# Side-chain swaps in a minibinder against a BppU domain protein

The target was the BppU N-terminal domain-containing protein from Phycisphaerae bacterium SG8_4.

Target sequence: MFKLVTIPQLTWADTETAAQTVNLFDRGQVSQISVKVNDNTGNRTVQVTISDENAGQLYDKSLIPENAVTVYHATKDTEDFHEFVIGPGCTLKVTPSGDPGASGLEVDIVLGMEE

Starting binder sequence: DGEKVWNYNQVESKEEAELLYSLFKALAEIIKKKKGKDYLVEKIEKDGKFFVQTIDSEALQKLMIRILKIKEEGSLLKNRKKLEKALEEVIKEL

Predicted structure:
């Protein structure tokens, strides 16, 4: 069955630049990734990486734009990404391109997956 | 400003979120008292969804794993005694 797994909003304050990582516990085959980035003072983009402790990097998308909701779909022959399986032992890491400034940075991610 | 690693649990109701929050908060307070580490525990409600989120630590992750196994058995609210036992067992390993 297809399900949407919502990652709790990740936030960075003014001057914060360090990546944040979320351990993933939901099992499924990821076919859709939605990334929302706020309109931030620094006009910062984000990089999203998903990794498995055994299989290594599963997903890497850089330069995800601010002030938008960007939806990436898995297809057999697309440039977005190929489907991959997640579960316990996987991580999702968000890395801002820089200091978001006075507004801060707010990132909302939803994973669409078949379980 | 260091890298942060989070664990989270999405739950079905505000009441379940309060229950999990109390368990993680109790563990975090004991860790603070015994080891001086101040681990964040947050209760989040957004867009009709409820979460309990914690900064990652070995002890908090052990509790999270036990909670996930109990959740597979059914309602967290119906398993309060199992949850309390899980918390006590993690505390003993500190």
């Amino acid at each position: 069955m297809f399900k949407l797994v919502t990652i709790p909003q990740l936030t960075w304050a003014d001057t914060e630049t360090a990546a944040q990582t979320v351990n993933l516990f939901d099992r499924g085959q990821v076919s859709q990734i939605s990334v929302k980035v706020n309109d931030n003072t620094g006009n910062r983009t984000v990089q999203v990486t998903i990794s498995d402790e055994n299989a290594g990097q599963l997903y890497d998308k850089s330069l995800i734009p601010e002030n938008a909701v960007t939806v990436y779909h898995a297809t057999k022959d697309t440039e977005d990404f190929h489907e991959f399986v997640i579960g316990p032992g996987c991580t999702l890491k968000v890395t801002p391109s820089g200091d978001p400034g006075a507004s801060g940075l707010e990132v909302d991610i939803v994973l669409g997956m078949e379980e | 400003d260091g890298e942060k690693v989070w664990n989270y649990n999405q739950v079905e109701s505000k009441e379940e979120a309060e229950l999990l929050y109390s368990l993680f908060k109790a563990l975090a307070e004991i860790i603070k008292k015994k080891k001086g580490k101040d681990y964040l525990v947050e209760k989040i409600e957004k867009d009709g969804k409820f979460f309990v989120q914690t900064i990652d630590s070995e002890a908090l992750q052990k509790l999270m794993i036990r909670i996930l196994k109990i959740k597979e058995e059914g309602s967290l609210l119906k398993n309060r005694k199992k949850l309390e036992k899980a918390l006590e067992e993690v505390i003993k390993e500190l």

All structures and outcomes were computed rather than measured, with each effect read from a comparison of predicted interfaces.

## 1. L68→V

The L68→V mutant ranked level with the starting design, which remained the incumbent. Leucine and valine both rested against target F25 from the binder's second helix, suggesting that this contact tolerated a smaller nonpolar group. A new salt bridge between binder E72 and target R27 brought no net benefit.

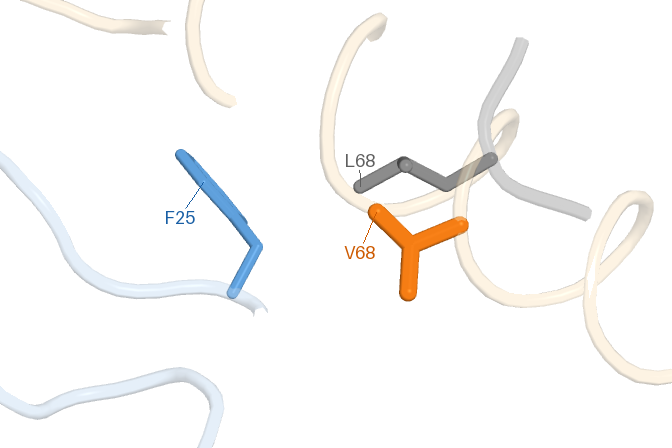
L68→V beside target F25, with the old side chain gray, the new one orange and the target blue. These views use one predicted model apiece and draw its polar contacts as dashes; a bond that most other predictions lack is treated as absent in the text.

## 2. D1→E and Y8→F

The calculation strongly disfavored D1→E with Y8→F. Binder D1 had touched target E16 and hydrogen-bonded to the backbone of T17 and A18, while Y8, in the binder's first strand, lay against target I7, P8 and V22. Both swaps were conservative, yet the mutant could not be placed reliably, and either might have been responsible.

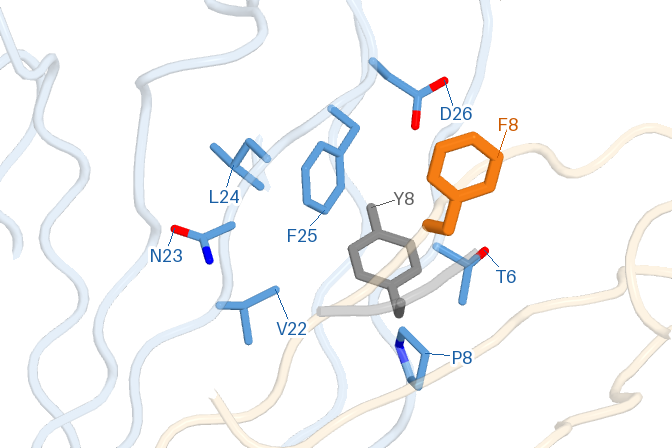
Y8→F among target residues including P8, V22 and D26.

## 3. K4→E, Y8→L and Q10→I

Together, K4→E, Y8→L and Q10→I ranked far lower. These first-strand swaps reversed a charge beside target Q20, removed the ring lying on target I7, P8 and V22, and replaced a glutamine that only grazed target T6. No dependable binding mode emerged, and their effects could not be separated.

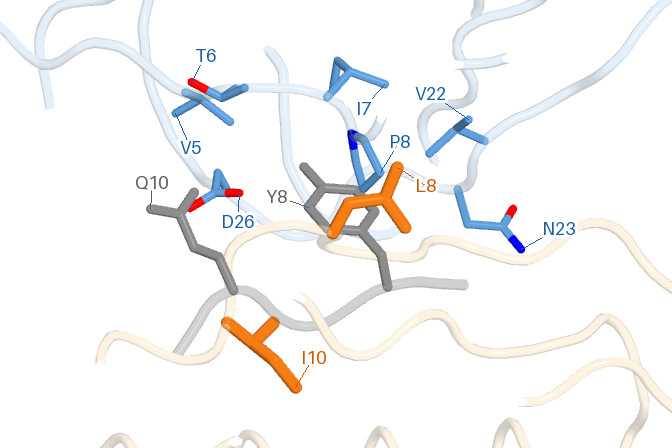
Y8→L and Q10→I laid onto the incumbent's pose, near target T6, I7, P8 and V22.

## 4. K4→E

Alone, K4→E also ranked far below the incumbent. Binder K4 had formed backbone hydrogen bonds with target A19 and T21 and leaned on Q20, whereas the mutant's placement was uncertain. Glutamate can make the same backbone bonds, so the loss probably reflected the side chain's charge or shape.

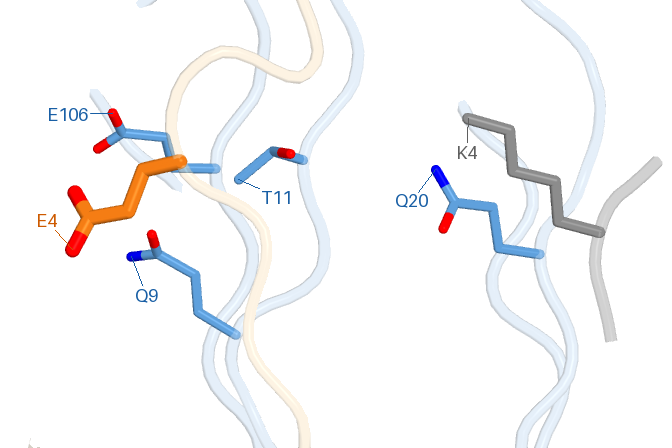
K4→E laid onto the incumbent's pose, with target Q9, T11, Q20 and E106.

## 5. W6→S and F51→I

Combining W6→S and F51→I sent the ranking sharply down. Binder W6 had hydrogen-bonded to target Q20 and paired with the backbone of T21 and N23, and F51, in the binder's third strand, had covered target T6 and P8. Losing two broad aromatic surfaces may explain why no convincing complex was predicted.

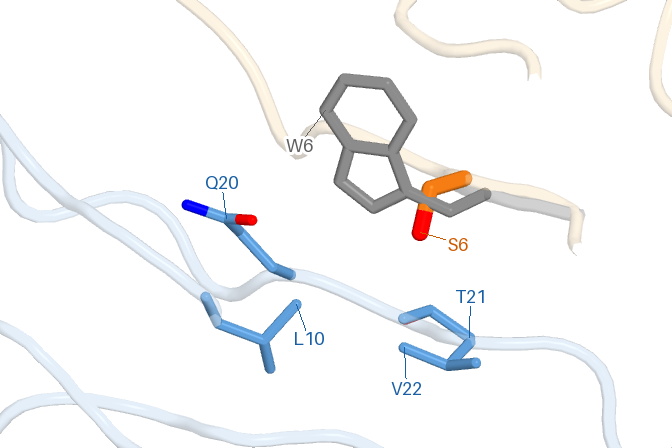
W6→S beside target L10, Q20, T21 and V22.

## 6. G2→A and K4→S

The mutant carrying G2→A and K4→S ranked lower. G2, in the binder's opening loop, had only brushed target A18, while serine lacked the reach and charge that K4 offered beside target Q20. The pose was again unreliable, consistent with a need for lysine, although losing glycine's flexibility could also have mattered.

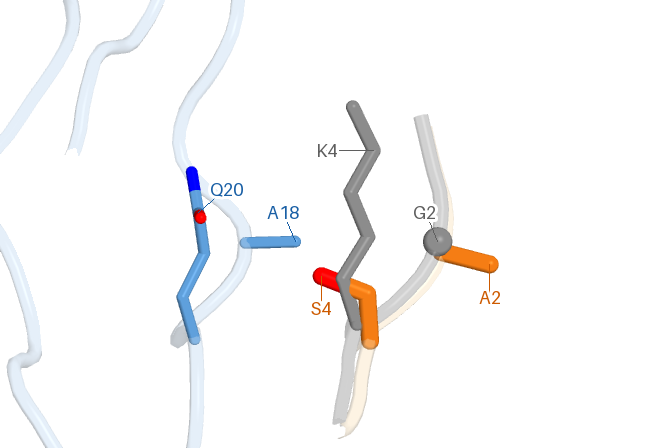
G2→A and K4→S with target A18 and Q20.

## 7. K4→N, K46→Q and Q53→I

K4→N, K46→Q and Q53→I were heavily disfavored as a set. Binder K46 had scarcely reached target Q9 and D108, and binder Q53 had skimmed target P8. The mutant found no clear position on the target. Suspicion fell on the loss of K4, the most engaged of the three, without clearing the others.

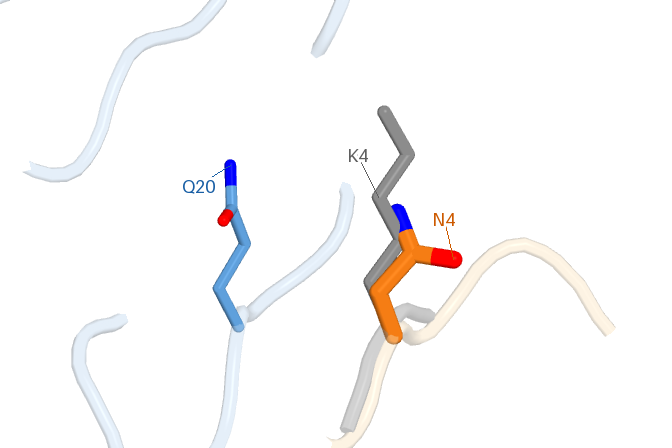
K4→N next to target Q20.

## 8. I55→E and L60→M

With I55→E and L60→M, the design ranked far higher and became the incumbent. Neither position, in the binder's third strand and second helix respectively, held a lasting target contact before or after. Nearby binder D56, however, gained a hydrogen bond to target N23. The swaps may have repositioned its loop, but their own contacts did not explain the gain.

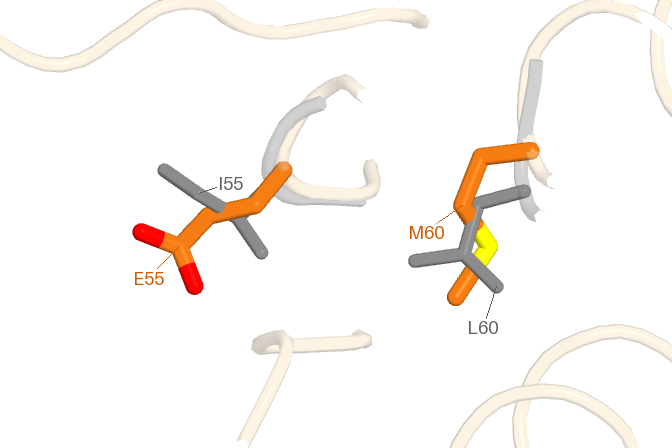
I55→E and L60→M, with no target residue near enough to draw.

## 9. V5→H, K46→R and D56→N

The calculation favored V5→H, K46→R and D56→N, and all three were carried forward. Histidine kept valine's contact with target T21 and added packing and a hydrogen bond to N23. In the binder's second strand, arginine turned a marginal contact into packing on target Q9 and a salt bridge with D108, a pairing suited to its broad, positively charged tip.

Binder N56 preserved the bond to target N23, while binder Q61 and I65 settled against target F25. The new polar contacts plausibly helped, though no swap was tested alone.

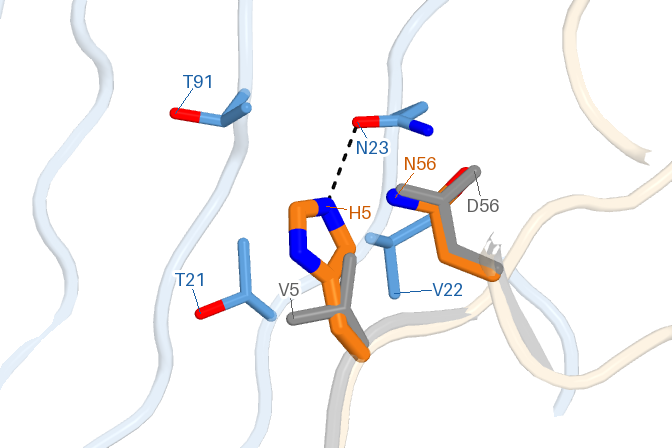
V5→H and D56→N around target T21, V22, N23 and T91.

## 10. W6→Y and Y8→I

A steep fall in rank followed W6→Y with Y8→I. Binder Y6 retained the backbone bonds to target T21 and N23 but lost tryptophan's hydrogen bond to Q20 and its packing on V22. Binder I8 still met target P8 and V22 but no longer I7. Strand pairing apparently could not make up for poorer side-chain fit, even with binder I44 newly touching target P8.

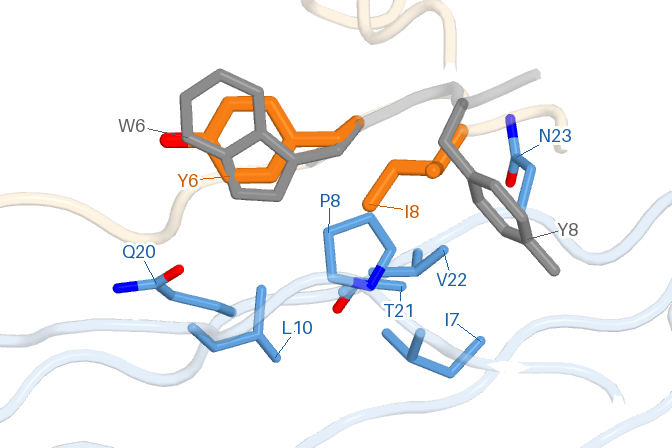
W6→Y and Y8→I with target residues including I7, P8, Q20 and V22.

## 11. W6→S and N56→K

Pairing W6→S with N56→K ranked far lower. Serine removed the ring system that had met target Q20 and V22, and lysine replaced an amide bonded to target N23. The predicted arrangement was too uncertain to interpret, but every mutant lacking binder W6 had fallen steeply, always alongside another swap.

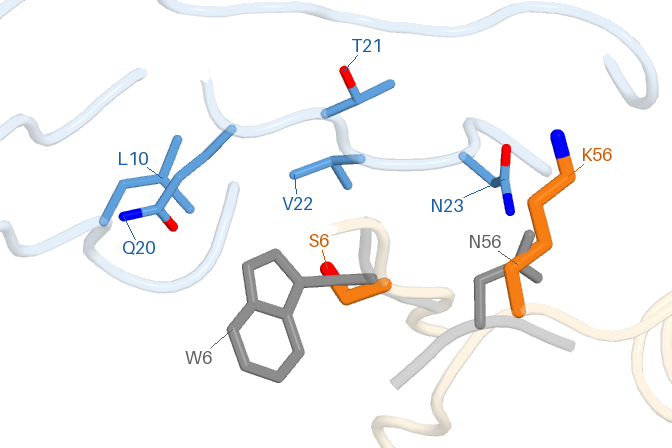
W6→S and N56→K near target Q20, V22 and N23.

## 12. E3→N and N7→D

E3→N plus N7→D was strongly disfavored. Binder position 3 lost its faint contacts with target A18, A19 and K93. Binder D7 kept asparagine's hydrogen bond to target N23 and its contact with F25, but binder N56 let go of N23. A negative charge beside the phenyl ring may have been costly, though the loop swap could also have contributed.

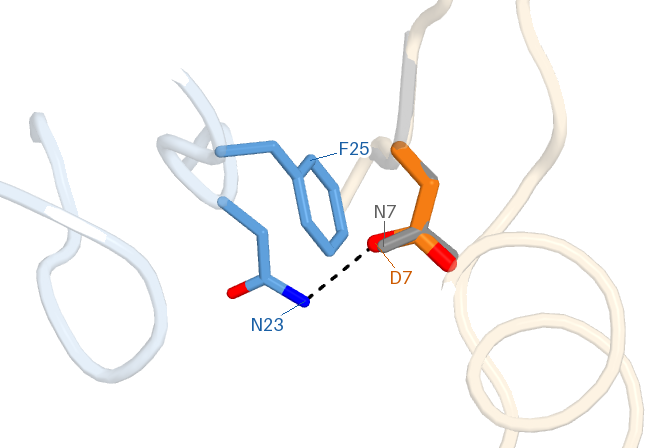
N7→D beside target N23 and F25.

## 13. E42→Q

E42→Q left the ranking essentially unchanged and was not kept. Neither side chain made a persistent target contact from the binder's second strand, so the charge there seemed to matter little.

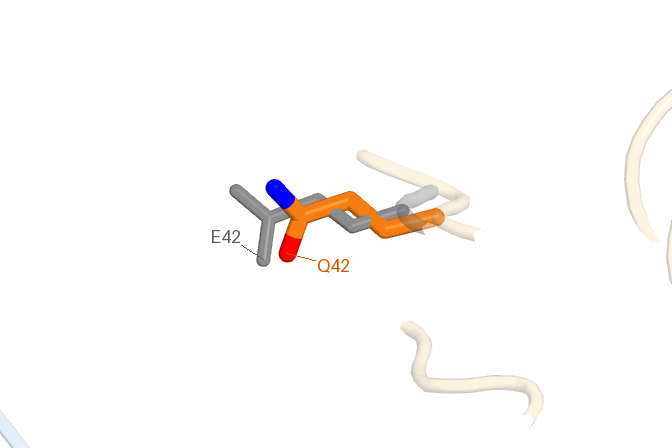
E42→Q, with no target residue within drawing distance.

## 14. Q61→L

The Q61→L mutant ranked higher and took over as incumbent. Both residues met target F25 from the binder's second helix, but a nonpolar group probably suited that ring better than an amide, which is costly to remove from water. The gain came even though binder I65 drew back from F25 and binder D1 approached the like-charged target E16.

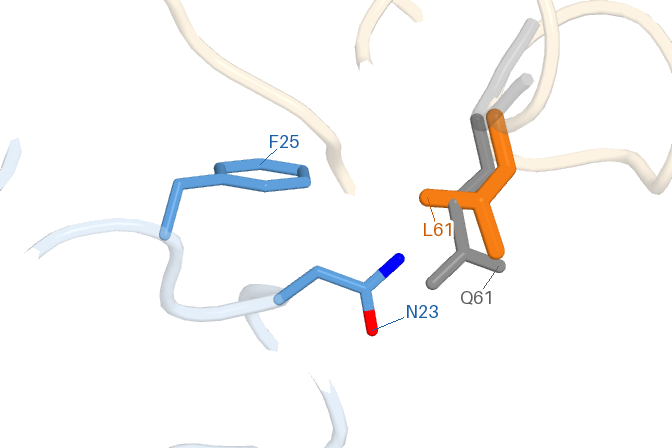
Q61→L with target N23 and F25.

## 15. L61→Q and I65→R

L61→Q with I65→R ranked below the incumbent. Glutamine still touched target F25, and arginine lay against target F25 and P88, where isoleucine had hardly reached F25. Undoing the previous swap may have been enough to cause the decline, and the added contacts did not rescue it.

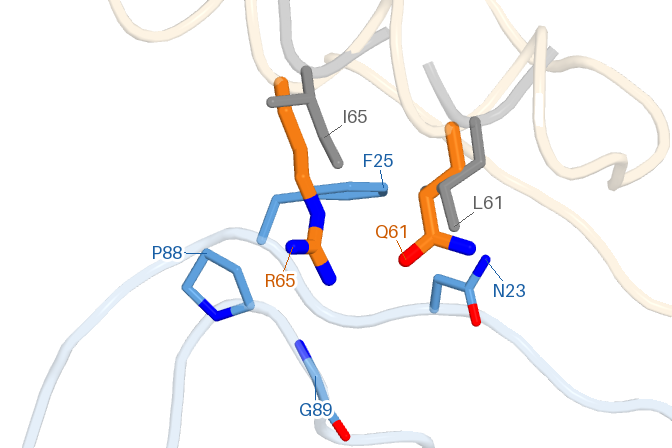
L61→Q and I65→R near target N23, F25, P88 and G89.

## 16. Q53→E and L68→Y

Q53→E and L68→Y were favored together, giving a new incumbent. Binder position 53 stayed at the fringe of target P8, while tyrosine inherited leucine's contact with target F25. Binder I65 returned to F25, and binder L61 also reached target N23. An aromatic partner for F25 may have seated the helix better, although the two swaps were not separated.

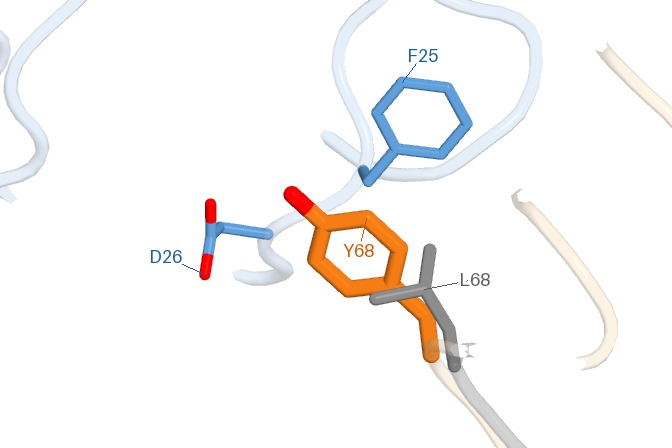
L68→Y beside target F25 and D26.

## 17. L61→A

The calculation was about indifferent to L61→A, so leucine stayed. Alanine only just reached target N23 and F25, both of which leucine had pressed against. Leucine's earlier advantage over glutamine therefore probably owed more to removing a polar group than to close packing.

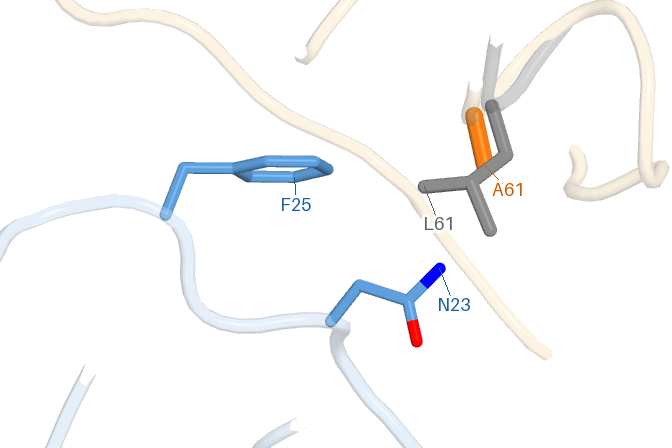
L61→A next to target N23 and F25.

## 18. N56→L and Y68→E

The N56→L and Y68→E mutant landed far down the ranking. Leucine could not reproduce asparagine's hydrogen bond to target N23, and glutamate put a charged side chain against target F25 in place of a ring. Binder L61 also lost target N23, and binder I65 lost F25. Either chemical mismatch could have unsettled the helix's fit.

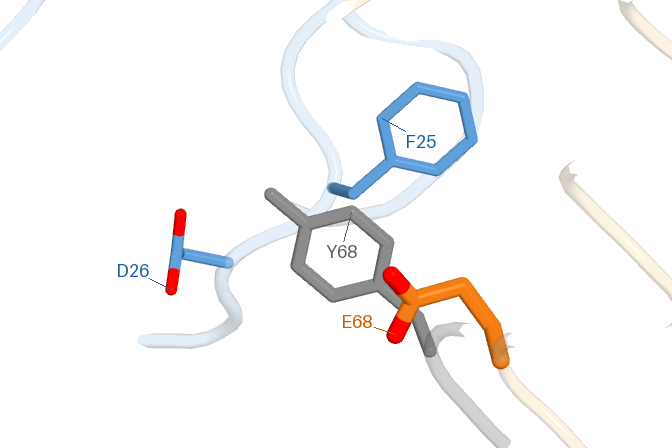
Y68→E with target F25 and D26.

## 19. E3→Y and E72→H

Introducing E3→Y and E72→H lowered the rank greatly. Binder E3 had rested on target A19, whereas E72, in the second helix, had no regular target partner. With no trustworthy pose, the cause remained open, though bulk or lost charge at position 3 was plausible.

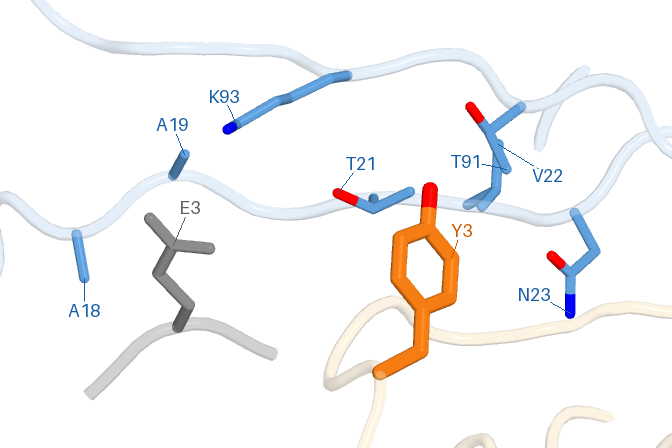
E3→Y laid onto the incumbent's pose, near target A18, A19 and K93.

## What the predictions favored

The best design was mutant 16, which ranked far above the start and had a confidently predicted interface. It carried V5→H, K46→R, Q53→E, I55→E, D56→N, L60→M, Q61→L and L68→Y.

Final binder sequence: DGEKHWNYNQVESKEEAELLYSLFKALAEIIKKKKGKDYLVEKIERDGKFFVETENSEAMLKLMIRIYKIKEEGSLLKNRKKLEKALEEVIKEL

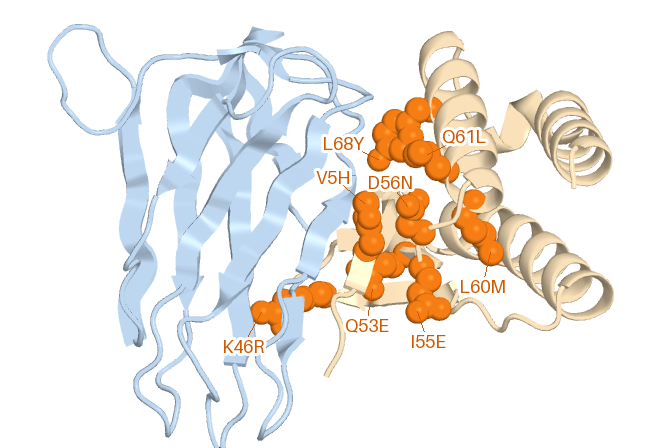
The whole final complex, with the target pale blue, the binder pale orange and side chains differing from the start as orange spheres.

The predictions favored a binder strand paired with the backbone of target A19, T21 and N23, bearing lysine at position 4, tryptophan at 6 and tyrosine at 8. Binder H5, N7 and N56 supplied hydrogen bonds to target N23, while nonpolar or aromatic binder residues L61, M64, I65 and Y68 surrounded target F25, with alanine tolerated at 61. Binder F51 covered target T6 and P8, and binder R46 offered a positive charge to target D108. The binder pair E55 and M60 was favored despite lacking direct contacts.

The changes to avoid were replacing binder K4, W6 or Y8, disturbing E3, removing a hydrogen-bond partner of target N23, and placing charge against target F25. Of these, only K4→E was tested alone, so the other cautions rested on combined swaps.